The target is a polymerase nucleotidyl transferase domain-containing protein from Alphaproteobacteria, and the sequence shown may be only one domain of it. Proteins of this family transfer nucleotides onto their substrates. Every structure and every binding effect described here is computed, not measured in a laboratory.

Target sequence: MTRDELLVKLRELKPWLEEQGIVNVRLFGSYARDEAGPDSDVDLLVEVVKPLGFRFFGVERELGDRLGARVEMGTRDEMPRLLWKVVSRDAVNV

The target site mixes grease and charge. Phe54 and Phe57 form an aromatic patch on a helix, beside the acidic Glu60 and the basic Arg61. Strand residues Val71, Glu72 and Met73 lie in the middle, and Asp77, Glu78, Met79, Pro80 and Leu83 make up another edge. The binder is an 85-residue minibinder that meets this surface with its first two helices and the loop between them.

Starting binder sequence: SSLRAYRLQREVGRAGNEAGVDDPELVRQYREVARAGARDLEALARAIRELLRDLPKFDLSRATREEVARRLERTLRAVEEAMRQ

Co-folded model of the target and the binder:
Amino acid sequence: MTRDELLVKLRELKPWLEEQGIVNVRLFGSYARDEAGPDSDVDLLVEVVKPLGFRFFGVERELGDRLGARVEMGTRDEMPRLLWKVVSRDAVNV
Amino acid sequence: SSLRAYRLQREVGRAGNEAGVDDPELVRQYREVARAGARDLEALARAIRELLRDLPKFDLSRATREEVARRLERTLRAVEEAMRQ
């Protein structure tokens, strides 16, 4: 799956993510750089506007099932500073 | 490294979801685990050990507590192994 194919799928799923309380979705990592291989994760930076608790990871799993790929969905507050610097340079808005 | 700690702490969050935990106090203590994982492996190991010690204090069924404990212990072993590398 190419970066552009992934972005199309993510944009189609954006209303569903918003219903779950997931907004401001940005793609980063190997997919954002169009360098993804067969085992690459879909790396997402998101914001949470509803109190999901552990269900955040339930949304992550369901998104992965809908995309047919492993998803790593993270938020800025829990991201290491060094990773944040890389993410903020590479991120692509969904 | 801090990236490995970050990835390992996320397994704790996934375990909470798979066990069906919605206890607000446990969610709050998971956030401390997540912050520790943003720092390093040693901080993460300490936070997981504290959560394991405190599990009986949460309002969980016996089955849920045992499942969460098993997953935390597995993650802690992975963190400890990573610290030796």

What happens when helix 1 of the binder takes p.Gln9Arg and p.Gly13Phe together?

Prediction: the candidate is expected to be a much weaker binder, so the parent sequence stays. Binder Gln9 only grazes target Glu78, and Gly13 lightly touches target Phe54 and Phe57. Neither new side chain can be placed reliably. A likely problem is size, since phenylalanine is far bulkier than glycine, but the pair doesn't separate the two effects.

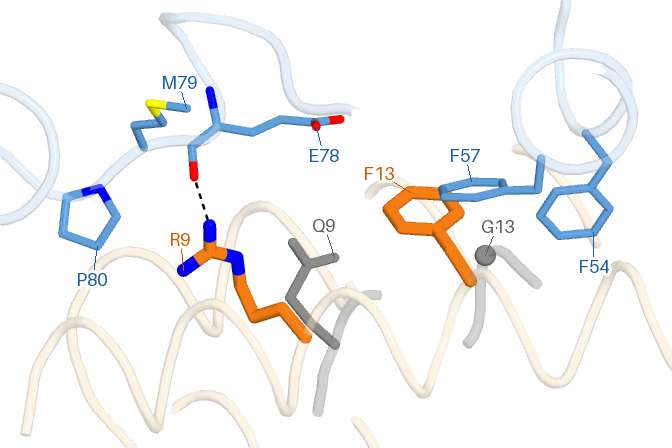
Binder swaps p.Gln9Arg and p.Gly13Phe near target Phe54, Phe57 and Glu78, with old side chains in gray, new ones in orange and target residues in blue. Only one of the repeated predictions is pictured each time, with dashes for its possible hydrogen bonds; some don't hold up in repeat predictions, and the text doesn't count them.

Can helix 1 of the binder accept p.Tyr6Thr with p.Arg10Glu?

Prediction: predicted affinity falls steeply, and the parent sequence is kept. Binder Tyr6 rests against target Glu78, Met79, Pro80 and Leu83. Binder Arg10 forms salt bridges with target Glu60 and Glu72, and its side chain hydrogen-bonds to the backbone of Met73. The model offers no dependable position for either replacement. Glutamate probably suits this spot badly because it brings negative charge to an acidic patch.

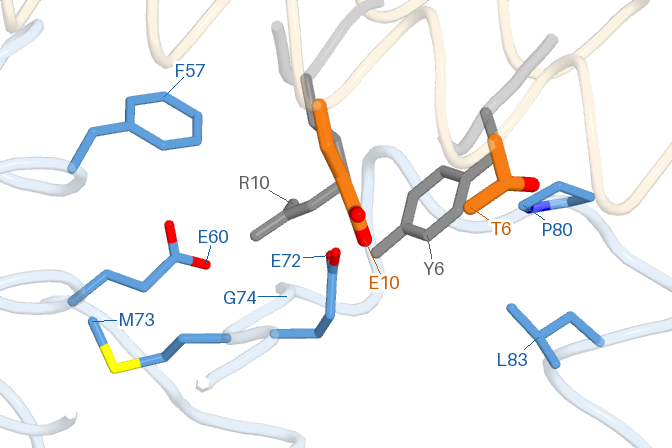
Binder swaps p.Tyr6Thr and p.Arg10Glu, laid onto the earlier design's pose, near target Glu60, Glu72, Met73, Pro80 and Leu83.

How does the binder respond to p.Glu11Val on helix 1 and p.Ala38Ser on helix 2?

Prediction: this pair is predicted to be strongly harmful, and neither swap is kept. Both positions sit at the margin: binder Glu11 brushes target Arg70, while Ala38 makes light contact with target Glu78, Met79 and Pro80. Valine gives up a charge opposite to that of Arg70, which may cost something. Still, such slim contacts don't account for so large a drop.

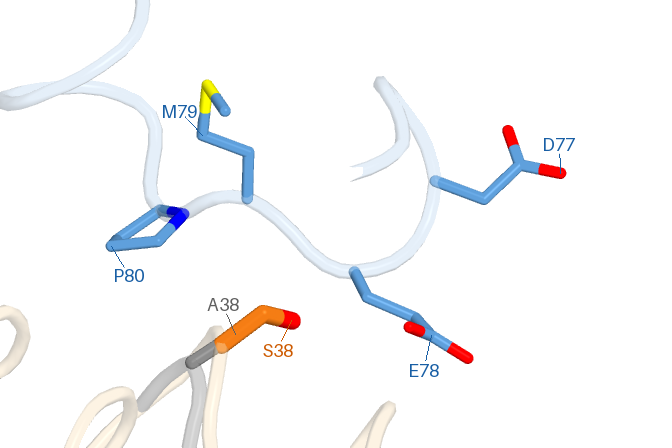
Binder swap p.Ala38Ser near target Asp77, Glu78, Met79 and Pro80.

What does p.Ala34Glu do on helix 2 of the binder?

Prediction: the candidate is predicted to bind far worse, leaving the parent sequence unchanged. Binder Ala34 lies snugly against target Glu78. The new glutamate still contacts Glu78, but now two negative charges sit close together. Their repulsion is a plausible reason for the loss, and as this is a lone swap, the penalty belongs to position 34.

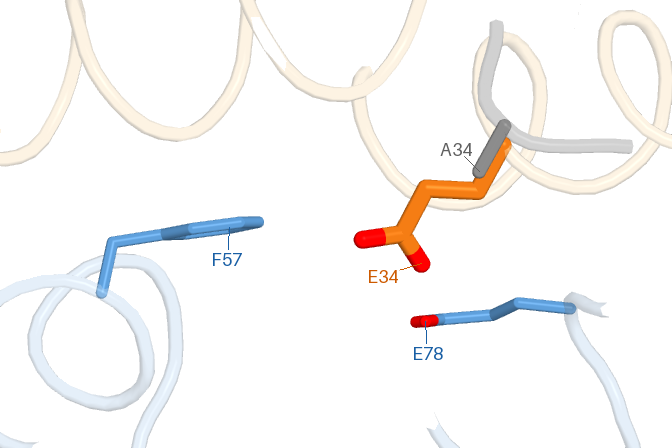
Binder swap p.Ala34Glu near target Phe57 and Glu78.

Would p.Gln9His and p.Arg10Asn suit neighboring positions on helix 1 of the binder?

Prediction: together they are predicted to be severely harmful, so the parent sequence carries on. Binder Gln9 has little contact to lose, just a light touch on target Glu78. Binder Arg10 has much more: target Phe57, Glu60, Glu72 and the backbone of Met73. Asparagine is shorter and uncharged, so it likely cannot replace those salt bridges. The new side chains have no settled placement in the model.

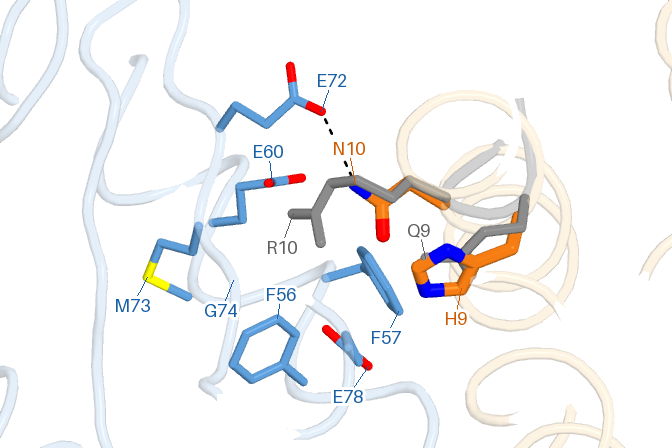
Binder swaps p.Gln9His and p.Arg10Asn near target Phe57, Glu60, Glu72, Met73 and Glu78.

Can p.Arg10Gln and p.Glu18Leu replace two charged residues on helix 1 of the binder?

Prediction: predicted affinity drops by a large margin, and both swaps are dropped. Binder Arg10 bridges target Glu60 and Glu72, while binder Glu18 pairs with target Arg61. Both replacements are neutral, so the likely cost is lost charge pairing at either or both sites. Their modelled positions are too uncertain to say more.

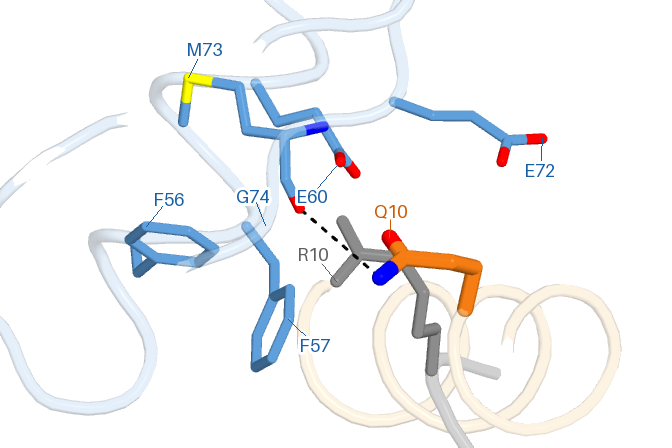
Binder swap p.Arg10Gln near target Phe57, Glu60, Glu72 and Met73.

Does p.Val27Lys work on helix 2 of the binder?

Prediction: this candidate is expected to bind much more weakly, and the parent sequence remains. Binder Val27 nestles against target Gly53 and Phe54. Lysine replaces a compact, greasy side chain with a long, charged one, which probably fits poorly beside a phenylalanine. Its own position is unresolved, but the swap stands alone, so the loss traces to position 27.

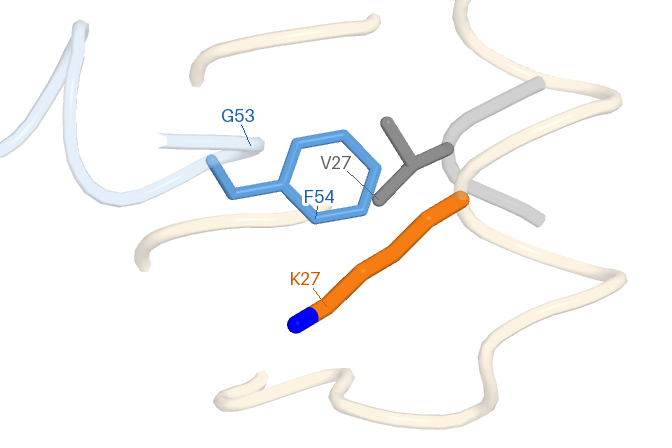
Binder swap p.Val27Lys near target Gly53 and Phe54.

What follows from p.Arg14Leu on helix 1 and p.Tyr30Phe on helix 2 of the binder?

Prediction: the pair is predicted to be very harmful, so neither swap advances. Binder Arg14 lies on target Phe57 and forms salt bridges with target Glu60 and Glu72, despite having the like-charged Arg70 nearby. Binder Tyr30 touches target Phe54 and Phe57. Leucine cannot form salt bridges, a probable cost, though the share due to each swap is unknown here.

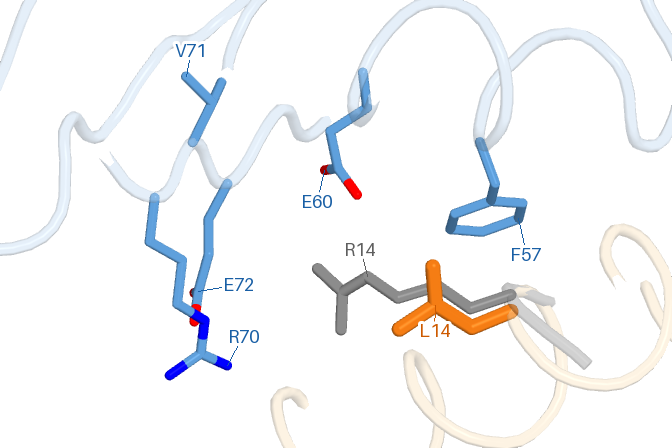
Binder swap p.Arg14Leu near target Phe57, Glu60, Arg70 and Glu72.

Could aromatic side chains serve on helix 1 of the binder, as p.Arg10His and p.Arg14Phe?

Prediction: the candidate is predicted to bind far worse, and the parent sequence holds. Both binder arginines contact target Phe57 and pair with target Glu60 and Glu72. Phenylalanine has no charge, and histidine is at best a weaker stand-in for arginine's firm positive charge, so weakened pairing is the likely trouble. Neither ring is placed with any certainty.

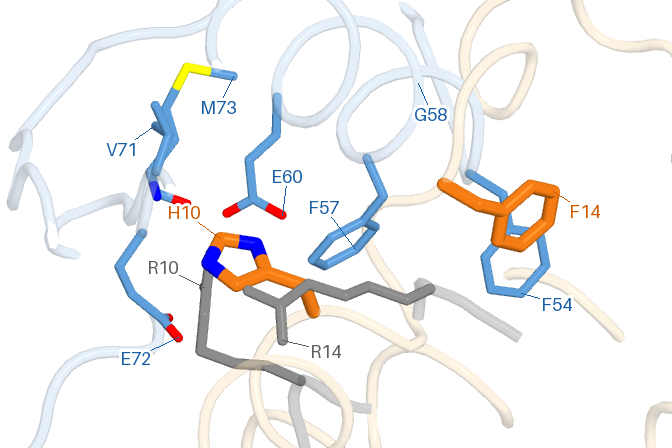
Binder swaps p.Arg10His and p.Arg14Phe, laid onto the earlier design's pose, near target Phe57, Glu60, Glu72 and Met73.

How do p.Tyr6Asn and p.Glu18Gln fare on helix 1 of the binder?

Prediction: predicted affinity falls heavily, and the parent sequence is retained. Binder Tyr6 covers target Glu78, Met79, Pro80 and Leu83, while binder Glu18 forms a salt bridge with target Arg61. Asparagine is smaller and more polar than tyrosine, and glutamine lacks glutamate's charge. Either change could hurt, and the model gives no clear view of the new contacts.

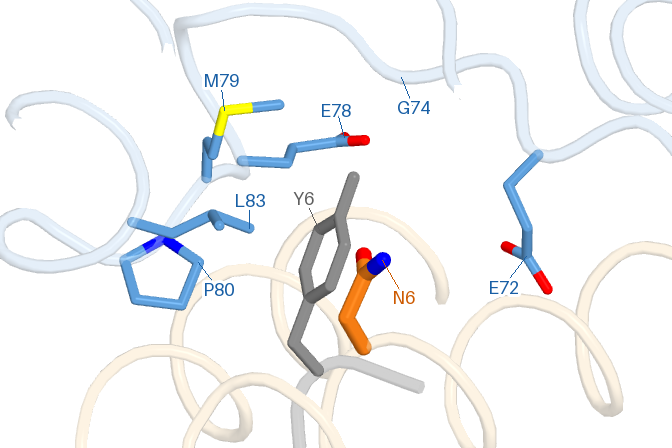
Binder swap p.Tyr6Asn, laid onto the earlier design's pose, near target Glu78, Met79, Pro80 and Leu83.

What does p.Tyr30Phe do by itself on helix 2 of the binder?

Prediction: the lone swap is predicted to be strongly harmful, and tyrosine stays. Binder Tyr30 sits against target Phe54 and Phe57. Phenylalanine keeps the aromatic ring and loses only the hydroxyl, which hints that this polar group matters. However, the listed contacts show no hydrogen bond from it to the target, so they don't explain the size of the loss.

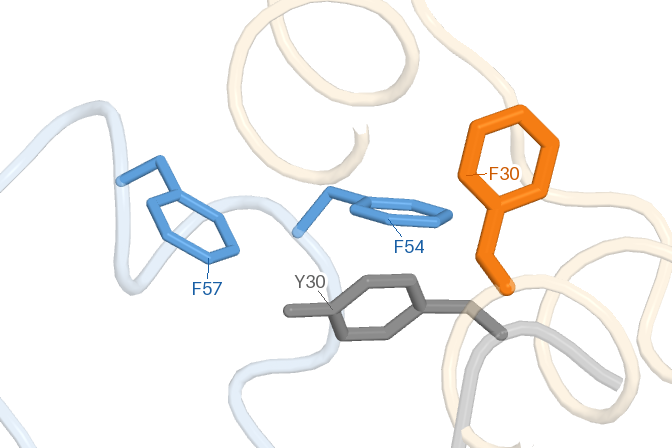
Binder swap p.Tyr30Phe near target Phe54 and Phe57.

What if helix 1 of the binder takes p.Tyr6Ala and p.Gly16Leu?

Prediction: predicted affinity rises, and both swaps join the parent sequence. Alanine at position 6 gives up tyrosine's steady contacts with target Glu78, Met79, Pro80 and Leu83. Binder Leu16, where glycine only skimmed target Phe54, now sits firmly against it. Added greasy contact there may help. Elsewhere, binder Ala38 gains contact with target Glu78, while Arg10 loses its contact with target Phe57. The two swaps are not tested apart.

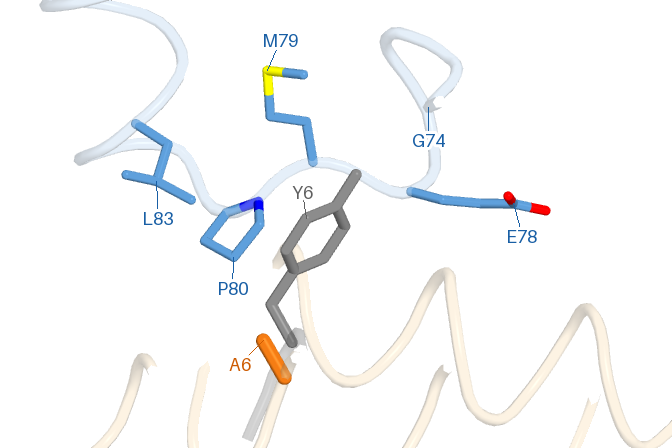
Binder swap p.Tyr6Ala near target Glu78, Met79, Pro80 and Leu83.

How does the new parent take p.Asn17Asp on helix 1 and p.Arg31His on helix 2?

Prediction: the candidate is expected to be a stronger binder, and both swaps are carried forward. Binder Asp17 keeps asparagine's contact with target Phe54 and Phe57, adds a salt bridge with target Arg61, and hydrogen-bonds through its side chain to the backbone of Gly58. Binder His31 hydrogen-bonds to target Glu78, which Arg31 barely met. Opposite charges at Asp17 and Arg61 probably contribute, but credit remains shared.

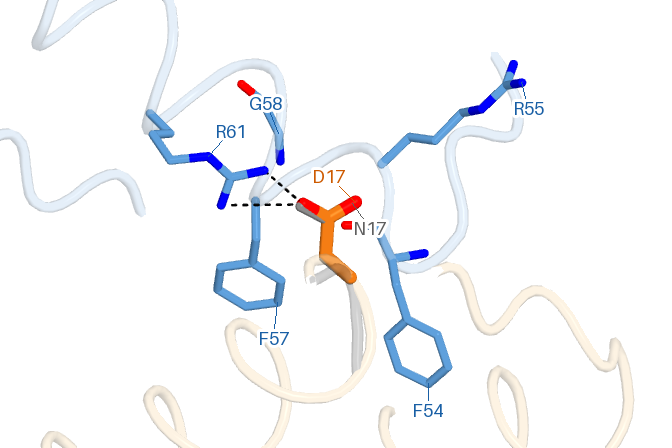
Binder swap p.Asn17Asp near target Phe54, Phe57, Gly58 and Arg61.

Is there room for p.Val27Phe on helix 2 of the binder?

Prediction: this swap is predicted to be harmful, so valine stays in the parent sequence. Phenylalanine still meets target Gly53 and Phe54, as valine does. Other binder contacts shift: Arg35 gains a salt bridge with target Asp77 and Ala38 reaches target Met79, but Leu3 loses its hold on target Leu83. The larger ring may simply fit less well, though the contacts don't settle it.

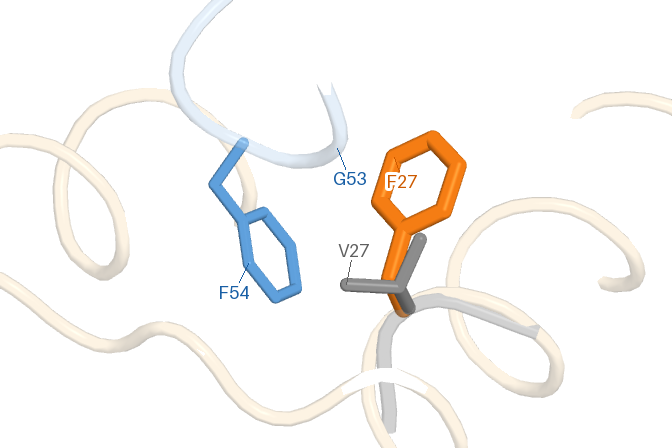
Binder swap p.Val27Phe near target Gly53 and Phe54.

What does p.Glu18Arg do on helix 1 of the binder?

Prediction: the candidate is predicted to bind better, and arginine enters the parent sequence. This is surprising on charge alone. Binder Glu18 forms a salt bridge with target Arg61, whereas Arg18 merely grazes that like-charged residue. Binder Asp17 also pairs with Arg61, which may soften the loss, but the contacts don't explain the gain.

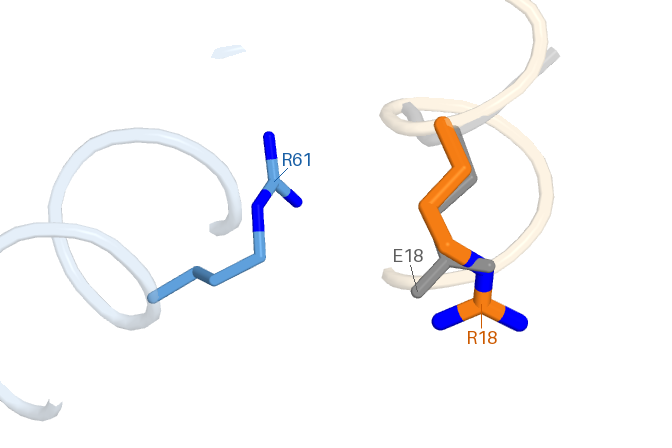
Binder swap p.Glu18Arg near target Arg61.

Can the binder take p.Asp17His on helix 1 along with p.His31Arg on helix 2?

Prediction: predicted affinity falls, and the parent sequence keeps Asp17 and His31. Binder His17 contacts target Phe54, Phe57 and Gly58 and hydrogen-bonds to the backbone of Phe54, but the salt bridge with target Arg61 is gone. Binder Arg31 loses histidine's steady contact with target Glu78. Binder Arg10 regains a salt bridge with Glu60 and a hydrogen bond to the backbone of Met73, evidently not enough to compensate. Losing the negative charge at position 17 is a likely factor.

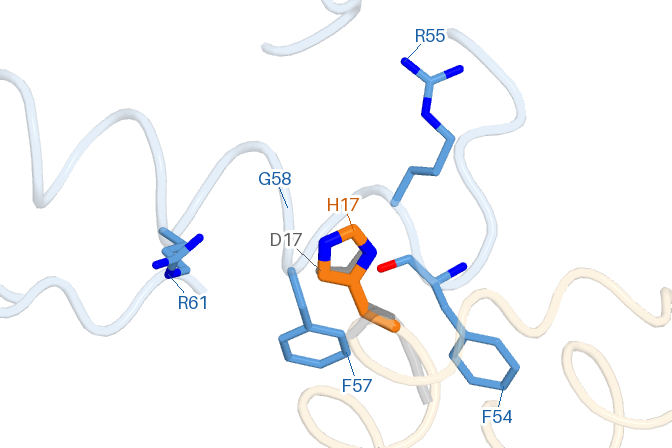
Binder swap p.Asp17His near target Phe54, Phe57, Gly58 and Arg61.

The best design overall is the parent sequence with p.Tyr6Ala, p.Gly16Leu, p.Asn17Asp, p.Glu18Arg and p.Arg31His. It is predicted to bind far better than the starting design.

Final binder sequence: SSLRAARLQREVGRALDRAGVDDPELVRQYHEVARAGARDLEALARAIRELLRDLPKFDLSRATREEVARRLERTLRAVEEAMRQ

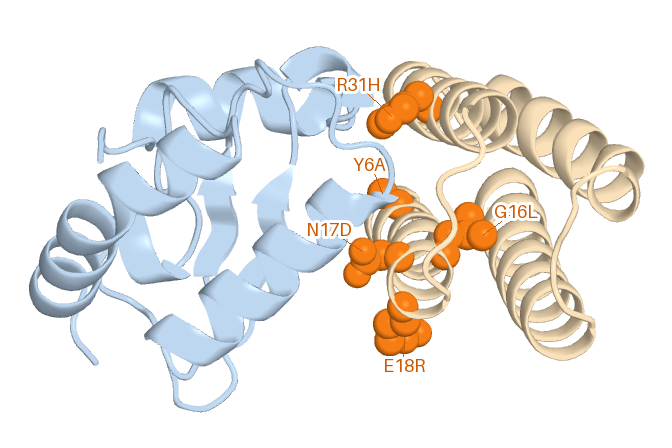
The whole final complex, with the target in pale blue, the binder in pale orange and the side chains that differ from the start as orange spheres.

What does this target want from a binder? Around target Phe54 and Phe57, the predictions favor a close-fitting, mostly greasy surface: Leu16, Val21, Leu26, Val27 and Tyr30 all contribute. At position 27, compact valine is favored over both lysine and phenylalanine, each tested alone. At position 30, tyrosine is favored over phenylalanine, for reasons the contacts leave open.

Next to that patch, target Glu60 and Glu72 call for positive charge. Binder Arg10 and Arg14 supply it, and every replacement tried at either position is predicted to be worse, though always alongside another swap. Target Arg61 seems to welcome Asp17, while target Glu78 accepts a hydrogen bond from His31; those two residues were only ever changed together, so their separate worth is unknown. Arginine at position 18 is favored over glutamate without a clear contact-based reason.

Near target Glu78 and Pro80, small side chains do well. Ala34 should not become glutamate, which sets like charges against each other. Ala6 is part of the best design, but it arrived with Leu16, so its own effect is unproven. In short, the predictions favor snug greasy contacts on the phenylalanines, arginines facing the acidic pair, and no added negative charge beside Glu78.